# Interface mutations in a nanobody against ribonuclease P protein

The target is the ribonuclease P protein component of *Streptomyces bikiniensis*.

Target sequence: MLPTENRLRRREDFATAVRRGRRAGRPLLVVHLRSGATDPHAPGESAPPTRAGFVVSKAVGGAVVRNQVKRRLRHLVCDRLSALPPGSLVVVRALPGAGDADHAQLARDLDAALQRLLGGGTR

Starting nanobody, numbered sequentially: QVQLVESGGGLVQPGGSLRLSCAASGFISKLLSGMVLGWFRQAPGQGLEAVAAISGRGGSTYYADSVKGRFTISRDNSKNTLYLQMNSLRAEDTAVYYCAAGWALSSWTPEYVYYWGQGTLVTVSS

Here is the predicted structure of the unmutated complex.
């Protein structure tokens, strides 16, 4: 589903996305996005790949439900990687209602959040 | 308010041509340009049939076997508009045509469509 090079693994990277990124809240999920290439790279090098991480707390449901929600969110974000700026860090946090939502409801909330985050305000 | 609005449907004789348009609004350009856009149709009493789809970058297309060689899908990202050119129309092409948006070309099935238009009727008859 989500390729290894596109996975957020380190706690520091999660913290970076949450603390230094922009945030958009929706009824079923919250998205944190730190846009774009964050570090200079050598001439001729491409930006690092966009990386995604997922947070699904026990408030969402039991282990089976949490794993299902995480898998669905991973799939949804994987399909959207090309729409994110190169080198982005994205964290998607499921809210309690996500356990009862269908795939399309999660997709629409994710897209609404990304639309807000990628649209950018004047500030 | 994200919206897909079809136009260009109508009555046409067998062998004729028709061009459908779909205007997308409410999407920011960066998000929309990454989406897969396409068409489904539903004939009376039938289920939804995938017709055609085109990737966000416009390089890859899908066509149902029943329309290959007769229909051409295209998009203009500067106008946020999707097109379906339908040539050599047949009576079995009679259907309501729906504009649709999703994210994966390989998954051009109704369960992976996240945004639907309201539909435009195409009738092919003498």
């Amino acid at each position: 589903m989500l390729p290894t090079e596109n996975r957020l693994r380190r706690r520091e990277d999660f913290a970076t996305a949450v603390r230094r990124g922009r945030r958009a809240g929706r009824p079923l999920l919250v998205v944190h996005l730190r846009s774009g290439a964050t570090d200079p790279h050598a001439p001729g090098e491409s930006a690092p790949p966009t990386r995604a991480g997922f947070v699904v707390s026990k408030a969402v449901g039991g282990a089976v439900v949490r794993n299902q929600v995480k898998r669905r969110l991973r799939h949804l974000v994987c399909d959207r990687l090309s729409a994110l700026p190169p080198g982005s860090l994205v964290v998607v946090r499921a809210l309690p209602g996500a356990g009862d939502a269908d795939h399309a409801q999660l997709a629409r909330d994710l897209d609404a959040a990304l639309q807000r985050l990628l649209g950018g305000g004047t500030r | 308010q994200v919206q897909l609005v079809e136009s260009g449907g109508g009555l046409v004789q067998p062998g004729g041509s028709l061009r459908l348009s779909c205007a997308a609004s409410g999407f920011i350009s960066k998000l929309l340009s990454g989406m897969v856009l396409g068409w489904f149709r539903q004939a009376p009493g039938q289920g939804l049939e995938a017709v055609a789809a085109i990737s966000g970058r416009g390089g890859s297309t899908y066509y149902a076997d029943s329309v290959k060689g007769r229909f051409t899908i295209s998009r203009d990202n500067s106008k946020n508009t999707l097109y379906l050119q339908m040539n050599s129309l047949r009576a079995e092409d009679t259907a309501v045509y729906y504009c649709a948006a999703g994210w994966a070309l390989s998954s051009w099935t109704p369960e992976y469509v996240y945004y639907w238009g309201q539909g435009t009727l195409v009738t092919v008859s003498s």

All structures and effects described here are computed predictions, unverified by experiment.

## CDR1 and the CDR3 aromatic residues

The first candidate carries K30R and G34A in CDR1. In the starting template, Lys30 grazes target Ala83 and Leu118, and Gly34 makes no lasting contact. Once both mutations are made, the binder is predicted to grip the target far more tightly. Arg30 hydrogen-bonds to the backbone of target Ala83 and rests against Ala83, Pro85 and Leu118; Ala34 also meets Ala83, and binder Phe27 gains contact with target Asp111. The guanidinium and the added methyl may both help, and this candidate becomes the template.

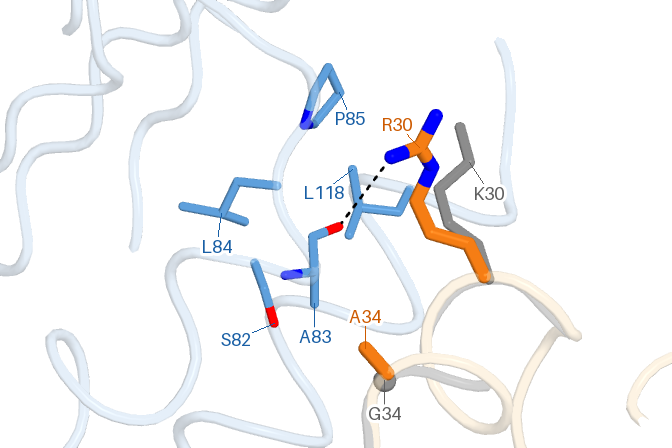
K30R and G34A near target Ala83, Pro85 and Leu118, with old side chains gray, new ones orange and target residues blue. Here and below, any dashes link polar atoms that lie close in one sampled model; a bond that most other predictions lack is treated as absent in the text.

Y112N and Y114P replace CDR3 tyrosines that both touch target His103, with Tyr114 also hydrogen-bonding to it and covering target Ala104 and Ala107. This variant is modelled as about equally effective. Asn112 only brushes His103, but the Pro114 backbone bonds to target Arg108 and binder Tyr115 settles against target Asp111, perhaps compensating. The template is unchanged.

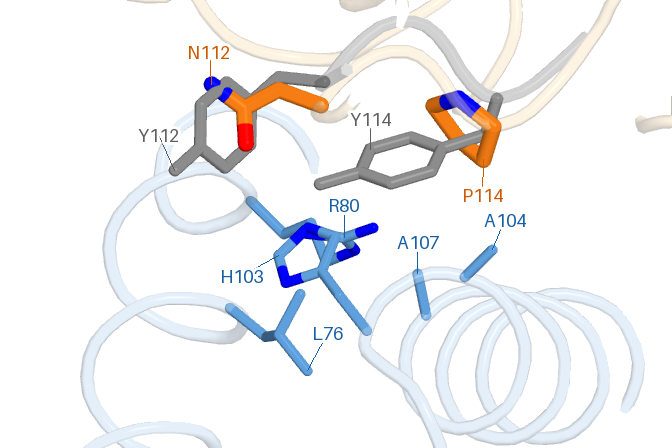
Y112N and Y114P near target His103, Ala104 and Ala107.

Next R30V is examined, replacing the arginine bonded to target Ala83. Predicted binding is greatly diminished. The nanobody docks differently, with Val30 against target Asp111 and its backbone bonded to Gln115. Valine's short side chain donates no hydrogen bond and probably cannot hold the original position.

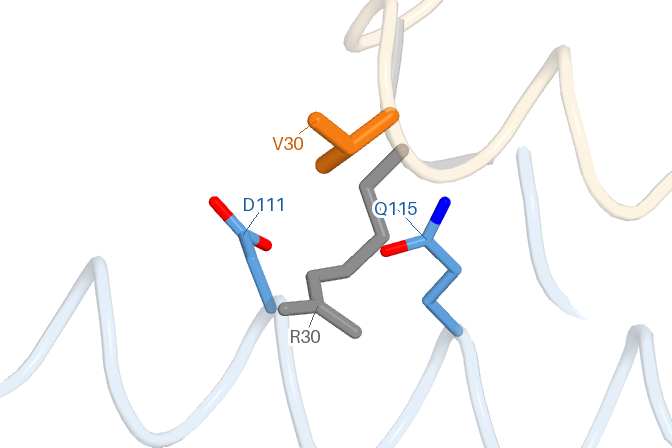
R30V near target Asp111 and Gln115, with the old binder laid onto the new pose.

F27N and W103Y alter CDR1 Phe27, which lies against target Asp111 and Gln115, and CDR3 Trp103, which spans target Asp79, Arg80, Ala83 and Asp111 and hydrogen-bonds to Asp111. The variant is expected to bind far less tightly. No reliable arrangement of the complex emerges, suggesting that at least one of the original rings helps seat the binder.

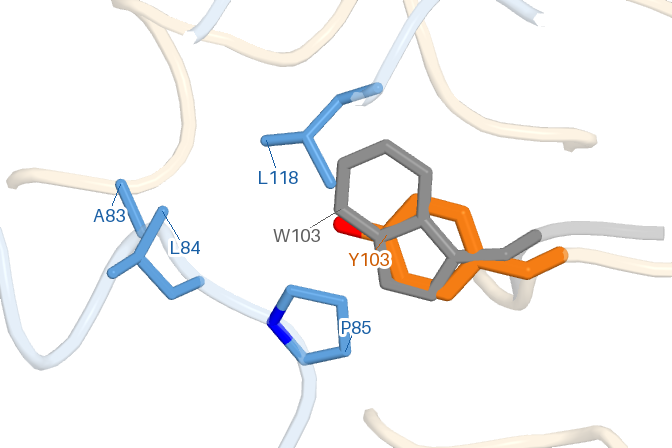
W103Y near target Ala83, Pro85 and Leu118, with the old binder laid onto the new pose.

## The loops around target residues 79–86

F27H changes the same phenylalanine over target Asp111 and Gln115, while R57Y changes a CDR2 arginine that skims target Ser82. When introduced together, they are predicted to impair binding severely. Tyr57 lies along target residues 82–86, bonding backbone to backbone with Ser82, but the binder shifts. His27 moves to target Arg123, and binder Ile28 trades target Gln115, Leu118 and Gly119 for Thr122 and Arg123. The new contacts apparently do not repay the displacement of CDR1.

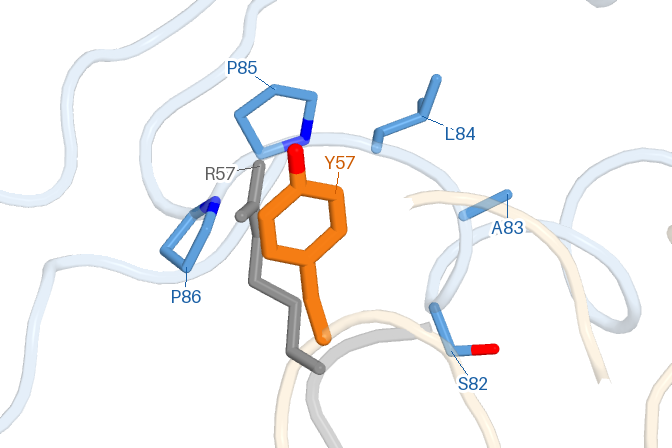
R57Y beside target Ser82 through Pro86, with the old binder laid onto the new pose.

R30F replaces the arginine bonded to target Ala83, and A104R replaces a CDR3 alanine that scarcely reaches target Asp79. With both made, the computed grip is far looser. Arg104 forms a salt bridge with Asp79, but Phe30 keeps only its packing against Ala83, and binder Leu31 leaves target Leu114. As with valine, the lost hydrogen bond is a plausible cause, although A104R may contribute.

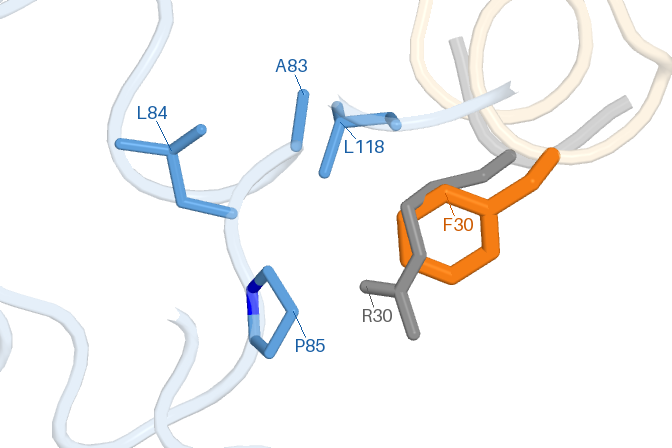
R30F near target Ala83, Pro85 and Leu118.

## CDR3 along the target helices

Y112D and Y114D put acids in place of the tyrosines contacting target His103, Ala104 and Ala107. This candidate is predicted to be about as effective as the template, which stays. Asp112 has no stable partner, and Asp114 only grazes target Arg80, His103 and Ala107, so neither ring seems essential.

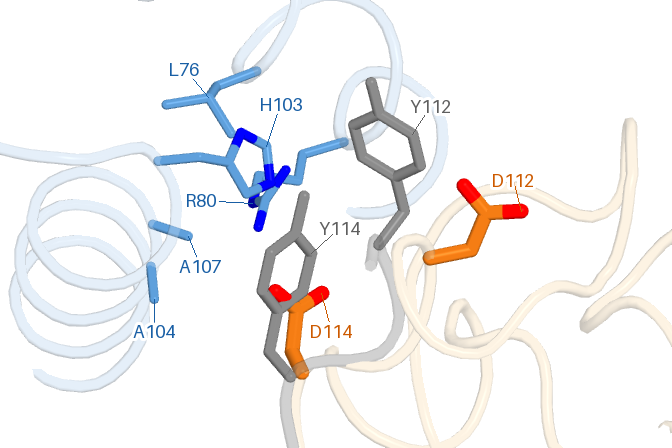
Y112D and Y114D near target Arg80, His103 and Ala107.

Here Y112N and Y114D are examined, at the same tyrosines beside target His103. Modelled binding is diminished. Asn112 makes no lasting contact, while Asp114 forms a salt bridge with target Arg80 and a hydrogen bond with His103. Binder Trp103, however, loses its bond and packing with target Asp111, which may outweigh those gains.

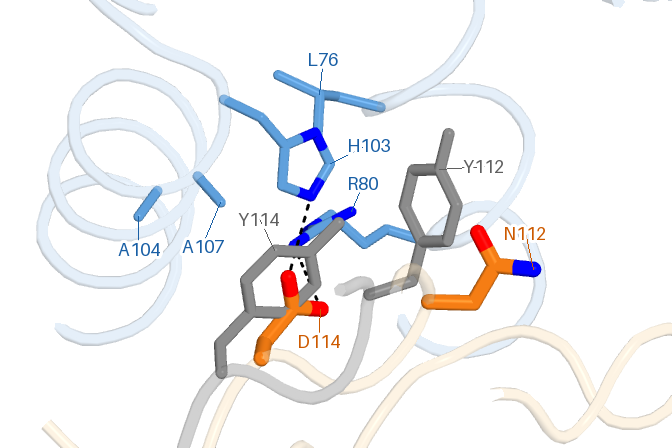
Y112N and Y114D near target Arg80, His103 and Ala107.

S107R changes a CDR3 serine with no steady partner, and Y114P removes the ring over target His103, Ala104 and Ala107. The variant is expected to bind more tightly. Arg107 forms a salt bridge with target Asp79, Pro114 sits on the two alanines, and binder Tyr115 gains packing against target Asp111. Charge pairing and a compact nonpolar fit could each contribute. Both mutations join the template.

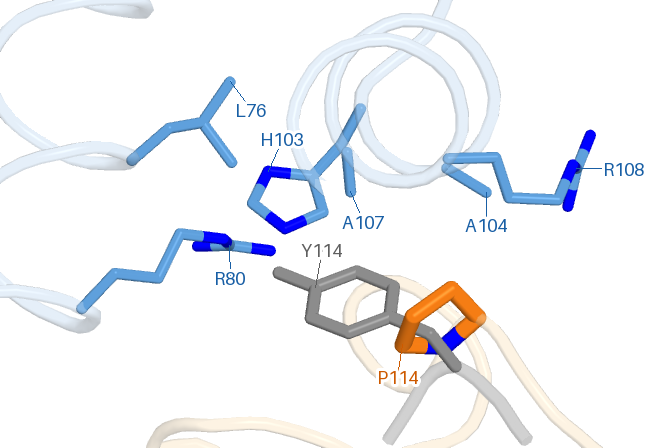
Y114P near target His103, Ala104, Ala107 and Arg108.

A104S and R107S alter the binder alanine that brushes target Asp79 and the arginine paired with that acid. Introduced together, they have little predicted effect. Ser104 still skims Asp79, and Ser107 just reaches target His75. Binder Ile28 exchanges target Gly119 for Thr122, and binder Arg30 bonds to the backbone of target Arg123. The salt bridge thus appears dispensable or compensated. The template keeps Ala104 and Arg107.

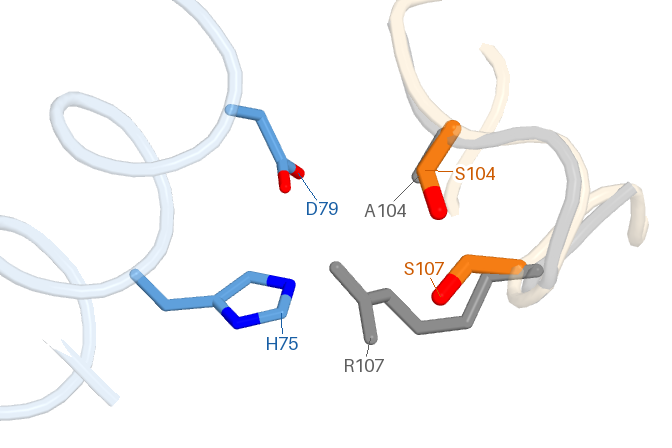
A104S and R107S near target His75 and Asp79.

Y112N and P114A replace the tyrosine on target His103 and the proline on target Ala104 and Ala107. Once they are made, the binder is predicted to hold far more loosely. Asn112 and Ala114 make only glancing contacts. Binder Phe27 leaves target Asp111 and Gln115, and the backbone bond to Gln115 passes from binder Ile28 to Gly26. Since Asn112 is tolerated alongside proline in an earlier candidate, alanine is the likelier cause, perhaps through altered loop shape.

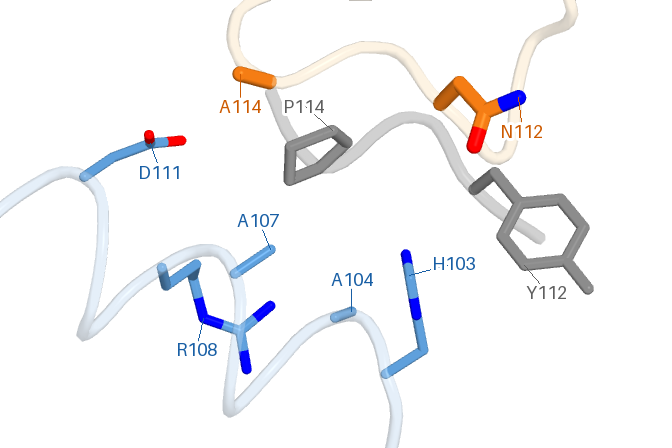
Y112N and P114A near target His103, Ala104, Ala107 and Asp111.

## CDR1 around target Gln115 and Ala83

L31Y alone replaces a CDR1 leucine resting on target Gln115. This variant is modelled as a far weaker binder. It cannot be placed reliably on the target, possibly because the larger, rigid ring does not fit where leucine does.

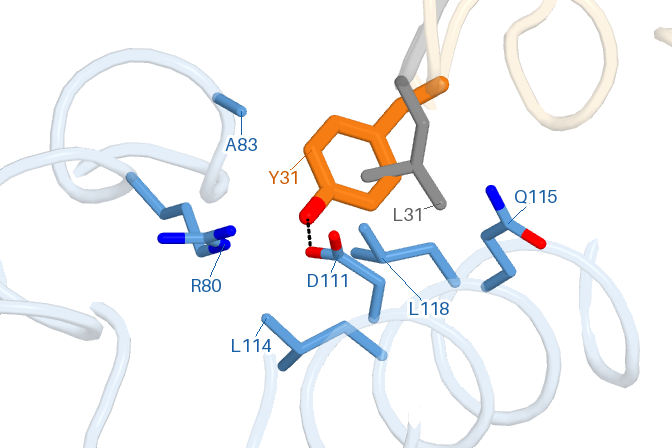
L31Y near target Asp111, Leu114, Gln115 and Leu118.

R30V is now examined in the current template, where Arg30 still touches target Ala83 and bonds to its backbone. Computed binding again falls sharply. The binder reorients, with Val30 against target Asp111 and Gln115 and its backbone bonded to Gln115. This single mutation behaves alike in two backgrounds, supporting an anchoring role for Arg30.

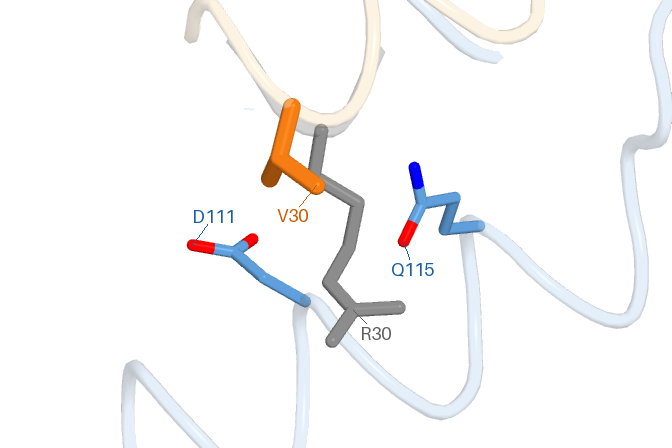
R30V beside target Asp111 and Gln115, with the old binder laid onto the new pose.

I28S changes a CDR1 isoleucine that covers target Leu118 and Gly119 and bonds through its backbone to Gln115; E111Y changes a CDR3 glutamate that grazes target His103. The variant is expected to bind less tightly. Tyr111 lies against His103, and Ser28 keeps the backbone bond but loses the packing. Binder Arg30 and Pro114 also lose packing, on target Ala83 and Ala104 respectively. Reduced nonpolar contact is a likely reason.

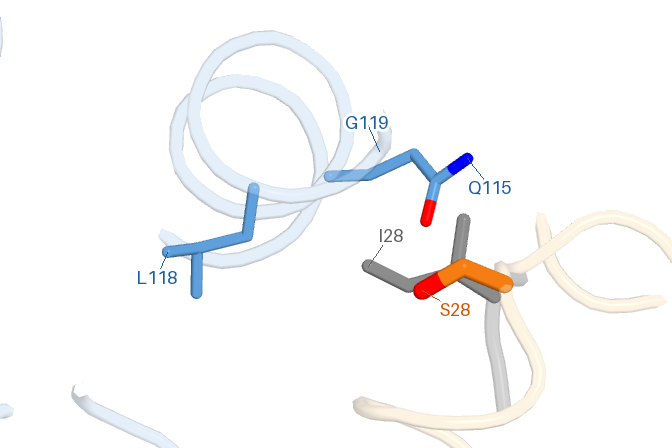
I28S near target Gln115, Leu118 and Gly119.

## The two flanks of CDR3

W103H replaces the tryptophan contacting target Arg80, Ala83 and Asp111, and Y112Q the tyrosine on target His103. When introduced, they are predicted to impair binding greatly. The nanobody sits differently: its His103 bonds to the backbone of target Ser82 and Leu84 and touches Leu84 and Pro85, while its Gln112 meets target His41. Both candidates with a smaller ring at binder position 103 fare badly, suggesting that the indole matters, though neither isolates it.

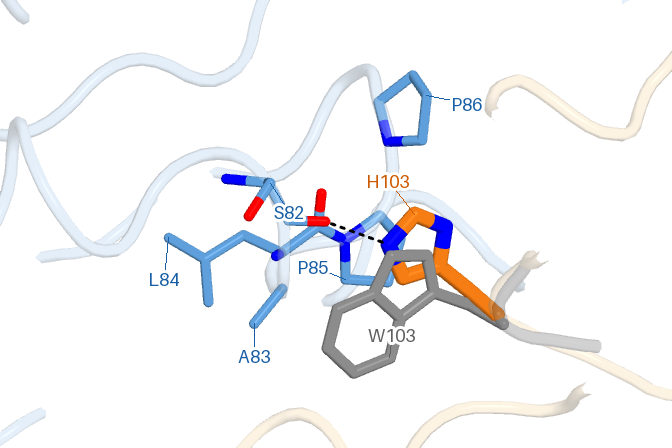
W103H beside target Ser82 through Pro86, with the old binder laid onto the new pose.

V113I enlarges a CDR3 valine that has no persistent target contact. Once it is made, the binder is predicted to grip slightly more tightly. Ile113 only just reaches target Ala104, so the contacts do little to explain the gain. The mutation is carried forward.

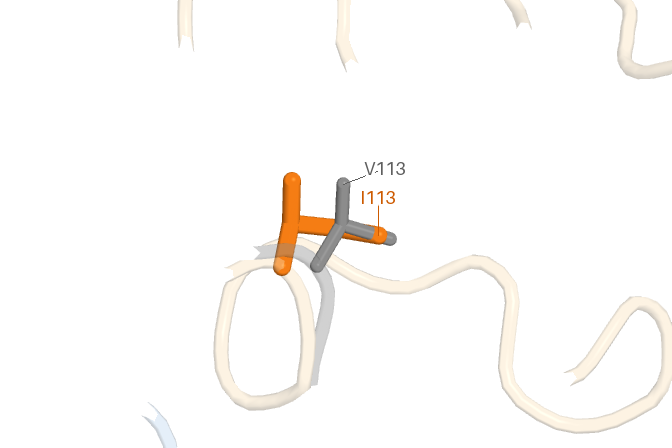
V113I, with no target residue close enough to be drawn.

## The interface as a whole

The best design combines K30R, G34A, S107R, V113I and Y114P. Its interface is modelled with confidence, and it is predicted to bind far better than the starting nanobody.

Final sequence: QVQLVESGGGLVQPGGSLRLSCAASGFISRLLSAMVLGWFRQAPGQGLEAVAAISGRGGSTYYADSVKGRFTISRDNSKNTLYLQMNSLRAEDTAVYYCAAGWALSRWTPEYIPYWGQGTLVTVSS

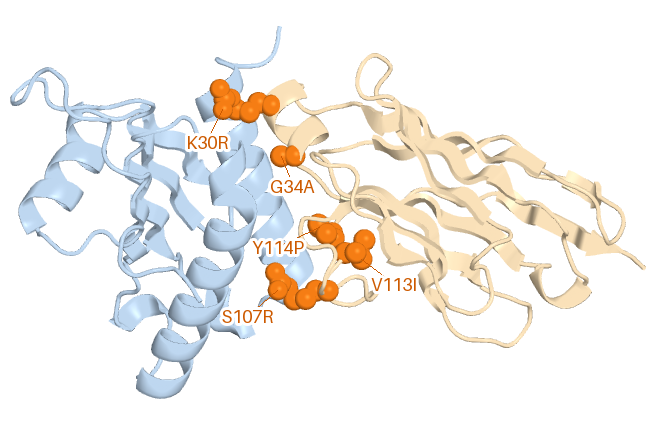
The final complex, with the target pale blue, the binder pale orange and side chains that differ from the start as orange spheres.

The predictions favor a CDR1 that links target Ala83 to the helix bearing Asp111, Gln115 and Leu118. The clearest preferences are binder Arg30, a long donor to the Ala83 backbone, and aliphatic Leu31 against Gln115. Paired mutations also point to aromatic Phe27, hydrophobic Ile28 and possibly Ala34.

In CDR3, they favor Trp103 spanning target Arg80, Ala83 and Asp111; binder Tyr115 also bonds to Asp111 but is never varied. Compact Pro114 suits target Ala104 and Ala107, and binder Ile113 adds a little, whereas binder Tyr112 and Arg107 seem replaceable in some combinations. The predictions argue against valine or phenylalanine at binder position 30, tyrosine at 31, smaller rings at 103, and Asn112 combined with alanine or aspartate at 114. New salt bridges appear not to pay when the contacts of Arg30 or Trp103 are sacrificed.